Scientist: The target is a YlxR family protein from Agrococcus: MRTCLGCRKREAPSELLRLVARAGFATADQRRRLPGRGAWVHPTAECLAKAEPRLRRALKSDALDTSHLREYAELDSTESQNEGMKHTMDN

The starting nanobody, numbered sequentially along its chain, is: QVQLVESGGGLVRTGGSLRLSCAASGSDVSIFLAKWYRQAPGLQREWIATINIFGNTAYASSVEGRFTGSRENEETVYLYLNNLEPEDTAVYYCEVRIAARGRTYWGQGTQVTVSS

Computed backbone of the complex, before any changes:
């Protein structure tokens, strides 16, 4: 059993996503093959959002980049989301 | 070094089907977000499908019900194209986000041609 870092409920590991620190990024370890300290989170936007502010402490990585976690649940993405605000090109 | 290759395009008759593949190779290539786009000659590139790390999908209305995206594994996603129409003729591209890289990768594209 593992505890979800987001909602703090206990689950079988098969129900959770393992996250590790890899190359300075919070990285999904879908096959449970990456070495190091892991955090476990329900594969939902809600639990990922709740877990995000706790990940640096949980993985003992103060400089951890967690910014792409919000993209894990993304479904309605276009190129404009990756480019930022297109209408601000005029300086 | 990451390489991203689309494949599976070709010439098919109206009503036919194809399976497109988008495969990443290299060290530590785990796709957490895949999007499919297409571009017909003279038109802007059009988003058509998203497949997230959980296997959830979303589609543009122009293809919903006919196209199906799926994940085979961490390195490969598919786009199944069914009931193809001449208007589906385009170069199809995948865009992926790889967990250990913090950046976006694009393939070179695969041509789909639908004859009437």

Colleague: All the structures and effects here come from computation, with none measured in an experiment.

Scientist: What happens with N56->V in the binder's CDR2 and E95->Y in CDR3?

Colleague: Predicted affinity is lower than for the starting design. N56 lies against target L75, while E95 has no stable partner. The mutant cannot be placed reliably, so neither change can be singled out.

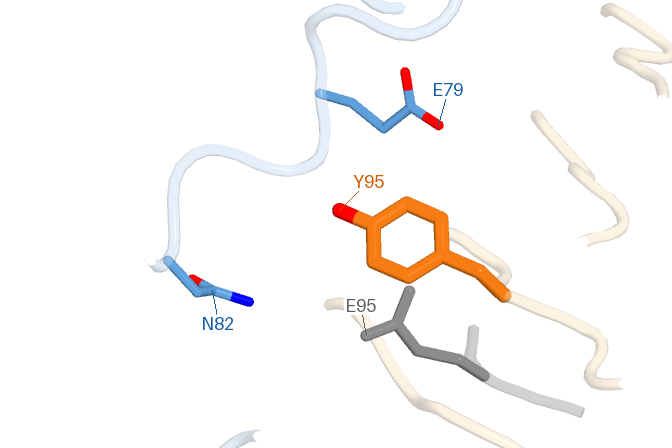
E95->Y near target E79 and N82, with the old side chain gray, the new one orange and target residues blue. The close-ups each come from a single predicted structure, whose polar contacts are dashed; the description keeps to bonds found in a majority of the models.

Scientist: And L33->I and K35->L in CDR1, with N52->H in CDR2?

Colleague: That set is predicted to be very damaging. Binder L33 touches target E74, K35 forms a salt bridge with it, and N52 meets target A73 and L75. Leucine cannot replace that charge pairing, which may matter, but the mutant has no dependable pose to check.

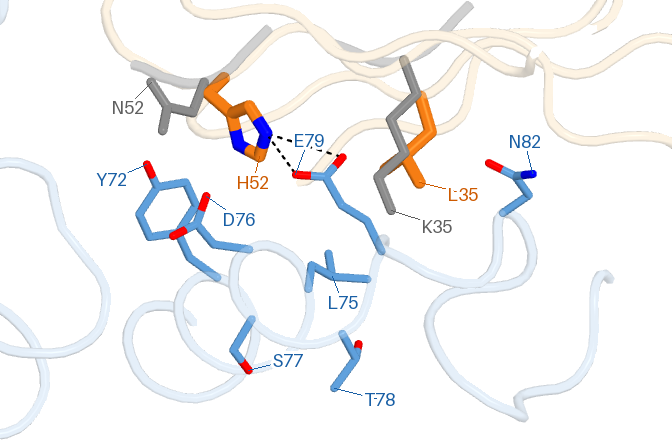
N52->H and K35->L with target Y72, L75, D76 and S77.

Scientist: What about I53->L and N56->E in CDR2?

Colleague: Predicted affinity increases, and this mutant becomes the incumbent. L53 keeps isoleucine's contacts with target Q30 and Y72, reaches L17 and A28, and hydrogen-bonds to Y72 backbone to backbone. E56 still rests against target L75. Leucine, branching farther from the backbone, may fit this largely hydrophobic patch better, though either change could be responsible.

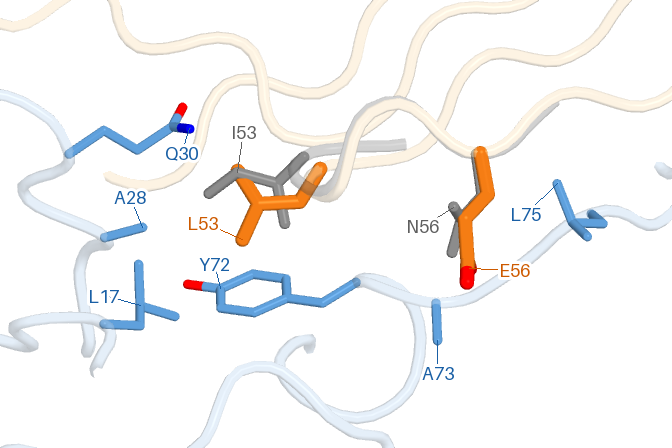
I53->L and N56->E with target L17, A28, Q30, Y72 and L75.

Scientist: From there, what does F32->L do in CDR1?

Colleague: The modelled interface deteriorates sharply. The binder's phenylalanine lies against H68, E71 and Y72 on a target helix. No convincing pose emerges with leucine, which is hydrophobic too but presumably lacks the broad, flat face needed there.

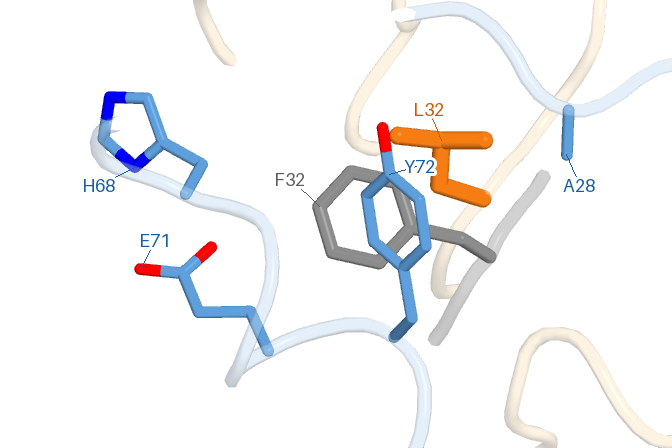
F32->L with target H68, E71 and Y72.

Scientist: Suppose F32->I comes with L53->S and, in CDR3, T104->S?

Colleague: Predicted affinity is far lower, and the pose is uncertain. Binder F32 and L53 both touch target Y72, so shrinking them together plausibly strips away its hydrophobic cover. However, T104, which hydrogen-bonds to target S80, changes as well.

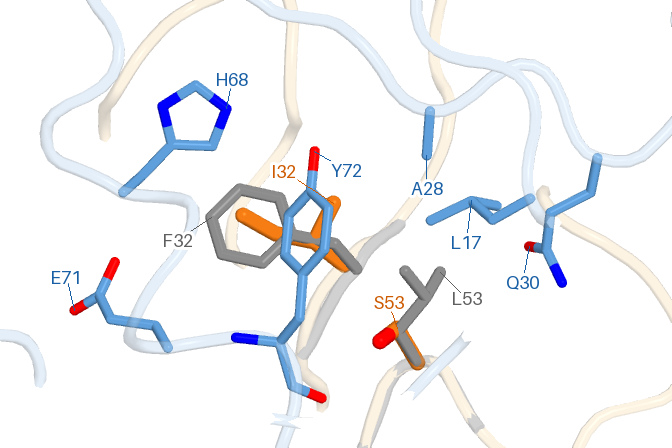
L53->S and F32->I overlaid on the earlier pose, with target L17, Q30, H68 and Y72.

Scientist: How does N52->R fare alone?

Colleague: It is predicted to bind much more weakly. Binder N52 nestles against target Y72 and A73 and hydrogen-bonds to the A73 backbone. Arginine may be too long for such a close fit, though no reliable pose shows this.

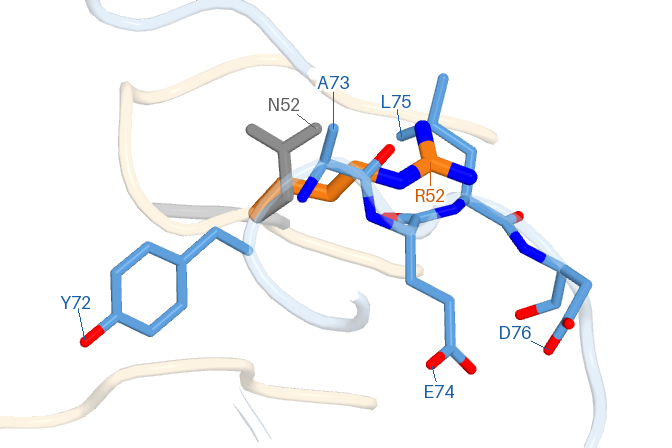
N52->R overlaid on the earlier pose, with target Y72, A73 and E74.

Scientist: And A100->S in CDR3?

Colleague: The modelled interface improves, so S100 joins the incumbent. Like alanine, it only grazes target R22, A23, F25 and T27, leaving the gain unexplained locally. Elsewhere, the backbone of binder R101 gains a hydrogen bond to target H68 and binder E74 pairs with target R31, while binder R45 loses a salt bridge to target E79.

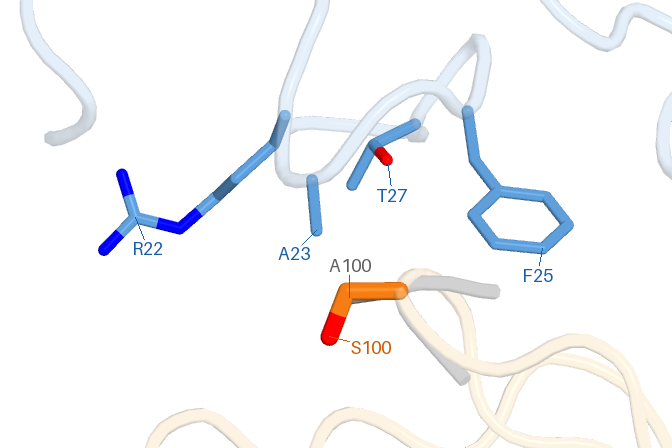
A100->S with target R22, A23, F25 and T27.

Scientist: What comes of R97->Y, also in CDR3?

Colleague: Predicted affinity decreases steeply. Binder R97 forms a salt bridge with target E71, which neutral tyrosine cannot do. That loss probably contributes, although the mutant's placement is unresolved.

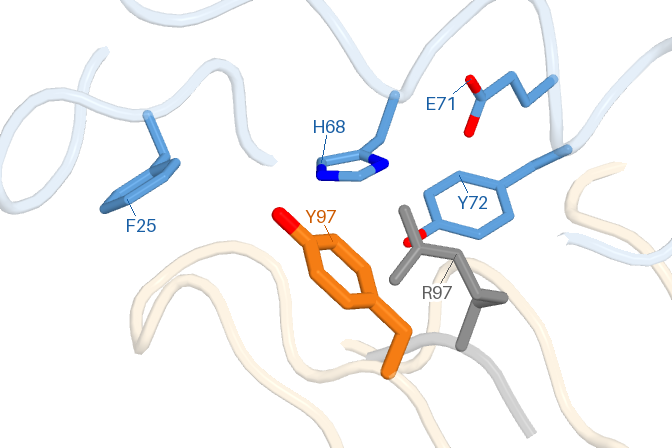
R97->Y with target F25, H68, E71 and Y72.

Scientist: How about T50->N in CDR2?

Colleague: It is predicted to be damaging. The binder's threonine sits against target L75, whereas asparagine hydrogen-bonds to the backbone of L75 and D76. Those bonds may not repay the lost nonpolar contact, since they replace bonds that both partners could make with water.

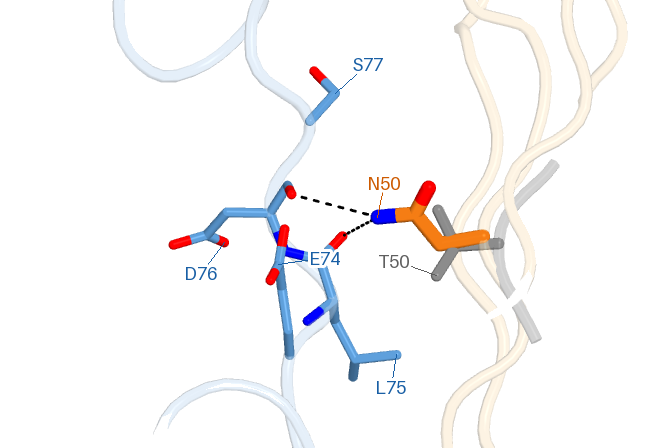
T50->N with target E74, L75, D76 and S77.

Scientist: And L33->E together with S100->N?

Colleague: The modelled interface deteriorates greatly, leaving no trustworthy pose. Binder L33 touches target E74, so glutamate could bring like charges together. Asparagine also adds bulk where S100 skims the target, and the two effects cannot be separated.

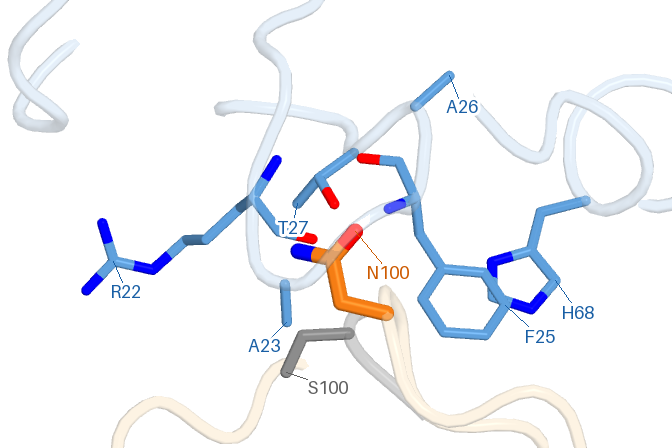
S100->N overlaid on the earlier pose, with target R22, A23, F25 and T27.

Scientist: What does D28->S do in CDR1?

Colleague: Predicted affinity is lower. Binder D28 lies against target R22 in a salt bridge. Serine manages a hydrogen bond to that arginine, but the negative charge appears to be worth more.

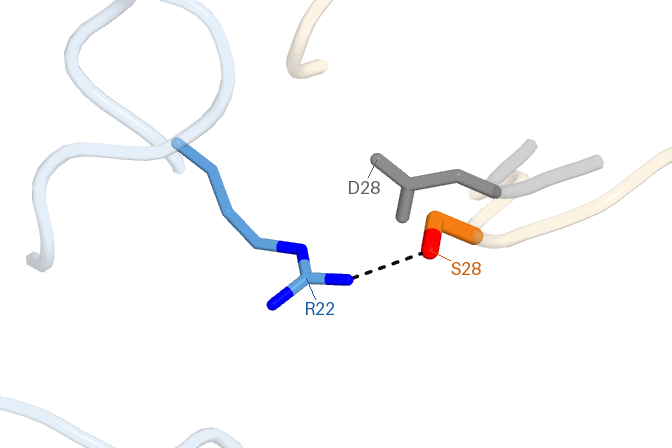
D28->S with target R22.

Scientist: What about F32->Y and E56->D, with Y105->L in CDR3?

Colleague: This mutant is predicted to bind more weakly. Y32 keeps the ring's contacts with target H68, E71 and Y72 and adds a hydrogen bond to E71. D56 still touches target L75, and neither residue at 105 has a steady partner. Binder R101 loses its backbone bond to target H68, but no single cause stands out.

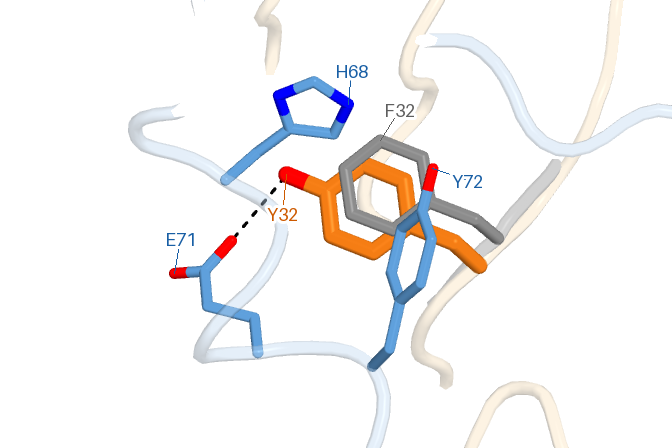
F32->Y with target H68, E71 and Y72.

Scientist: And E56->D by itself?

Colleague: Predicted affinity decreases, so this change may explain some of the preceding loss. Both of these binder acids touch target L75. Glutamate's extra methylene might suit that leucine better by holding the charge farther away, but the contacts do not settle it.

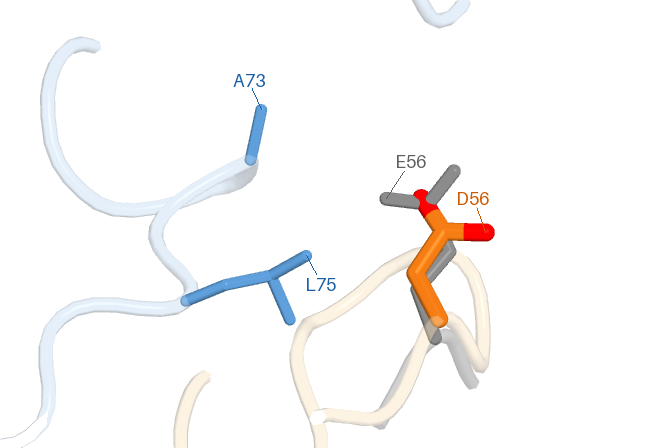
E56->D with target A73 and L75.

Scientist: What happens with I31->L in CDR1, plus A99->H and T104->S in CDR3?

Colleague: Predicted affinity is higher, and all are carried forward. Binder A99 touches only target T27, while histidine extends to A28 and Y72 and hydrogen-bonds to the tyrosine. L31 loses a faint contact with target Q30, and S104 brushes target S80 and Q81. A polar ring filling unused space is an appealing explanation, but histidine's share is not isolated.

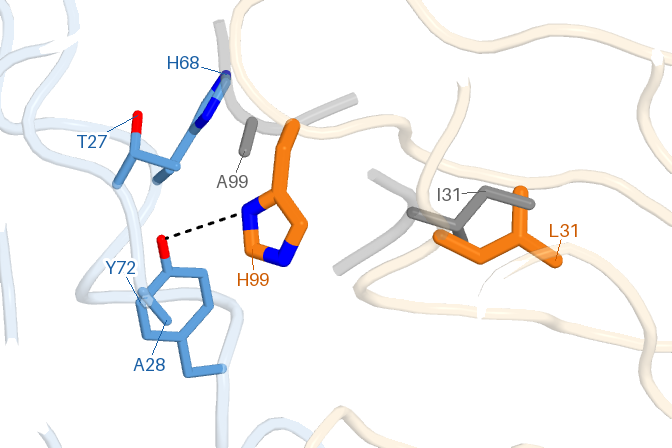
A99->H and I31->L with target T27, A28, H68 and Y72.

Scientist: And E95->S on that background?

Colleague: It is predicted to be advantageous and enters the incumbent. Binder E95 now touches and hydrogen-bonds to target S80, contacts that serine gives up, while the backbone of binder H99 gains a bond to target H68. These shifts do not clearly explain the gain, though removing a negative charge near an acidic target loop could help.

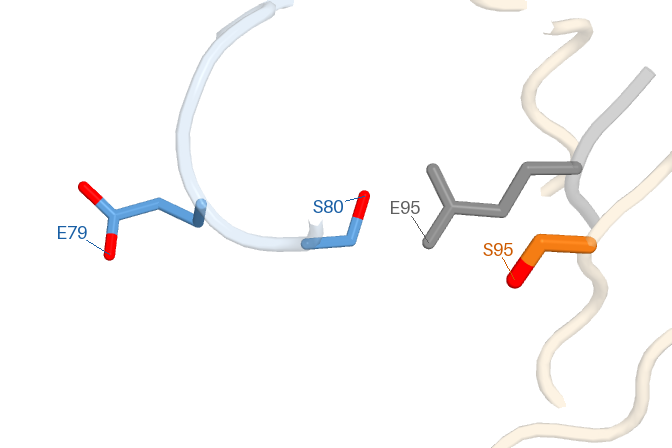
E95->S with target E79 and S80.

Scientist: How do R97->L and G102->T fare in CDR3?

Colleague: The modelled interface deteriorates. Binder L97 touches target E71 and S80 but cannot form the salt bridge. T102 makes firmer contact with target F25 than glycine does. The added packing may not compensate for the missing charge, although threonine could carry its own cost.

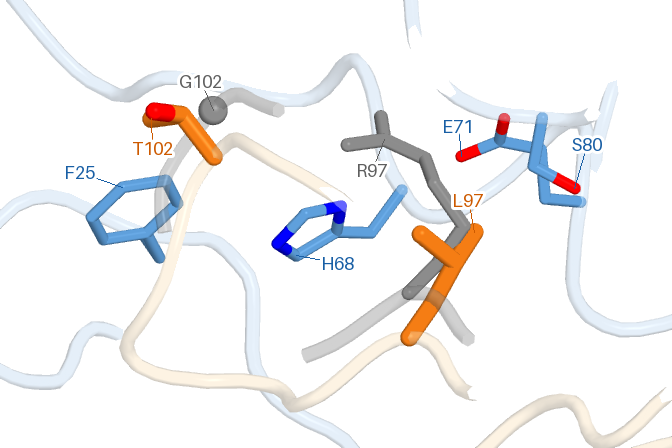
R97->L and G102->T with target F25, H68, E71 and S80.

Scientist: What about R97->S with S100->V?

Colleague: The pair is predicted to be highly damaging, and no credible pose is found. The binder again loses its positive partner for target E71. Valine also puts a branched side chain beside target A23 and F25, so the blame may be shared.

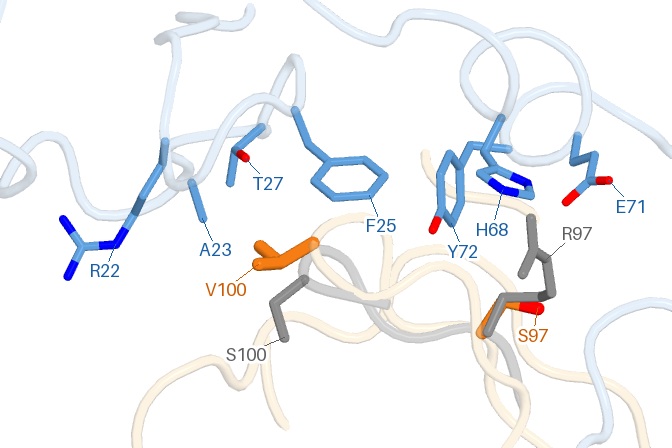
S100->V and R97->S with target A23, F25, H68 and E71.

Scientist: And S30->P in CDR1 with L53->T?

Colleague: Predicted affinity decreases markedly. Binder S30 has no lasting contact by now, but proline could distort its loop. Threonine is shorter and more polar than L53, which fits against target A28, Q30 and Y72. Both are possible causes, as the binding arrangement is uncertain.

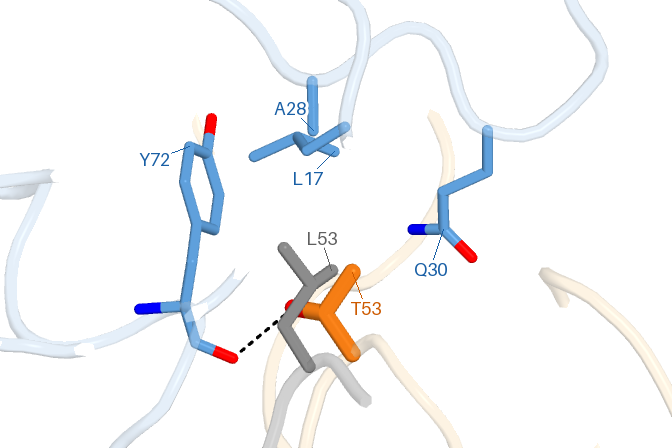
L53->T with target L17, A28, Q30 and Y72.

Scientist: What does F32->L do to the present incumbent?

Colleague: It is predicted to bind far more weakly. This time there is a pose to inspect: the binder's leucine still touches target H68 and E71 but loses Y72. That supports the idea that the aromatic ring is needed to span this stretch of helix.

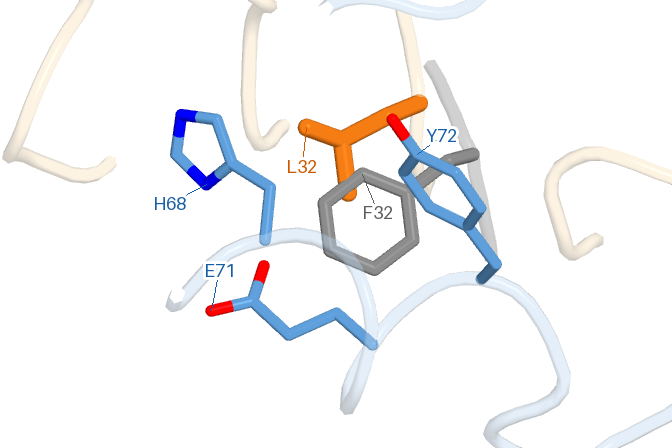
F32->L with target H68, E71 and Y72.

Scientist: Which design is best overall?

Colleague: The one carrying I31->L, I53->L, N56->E, E95->S, A99->H, A100->S and T104->S. Its predicted affinity is far higher than at the start, and its interface is modelled with confidence.

Its sequence is: QVQLVESGGGLVRTGGSLRLSCAASGSDVSLFLAKWYRQAPGLQREWIATINLFGETAYASSVEGRFTGSRENEETVYLYLNNLEPEDTAVYYCSVRIHSRGRSYWGQGTQVTVSS

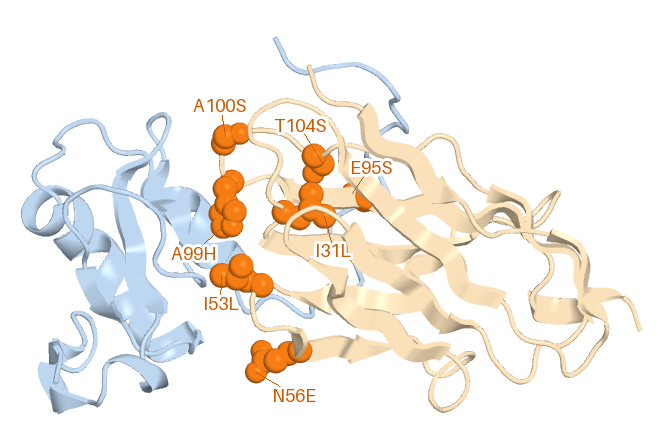
The final complex, with the target pale blue, the binder pale orange and side chains that differ from the start as orange spheres.

Scientist: So what does this target want from a binder?

Colleague: The predictions favor close packing around target Y72, with phenylalanine at binder position 32, leucine at 53 and a compact asparagine at 52 bonding to the neighboring backbone. Binder F54 and H99 add rings there, though neither is tested alone. Around this core, they favor complementary charges: binder D28 for target R22, R97 for target E71 and, less certainly, K35 for target E74. Beside target L75, threonine is preferred to asparagine at binder position 50, and glutamate to aspartate at 56. Small serines suit binder positions 95 and 100.

The predictions argue against removing the ring at 32, putting a long side chain at 52, or neutralizing 28 or 97. Small polar residues at 53 also look risky, though they appear only alongside other changes. New hydrogen bonds are no guarantee of a gain when they cost a salt bridge or a nonpolar contact.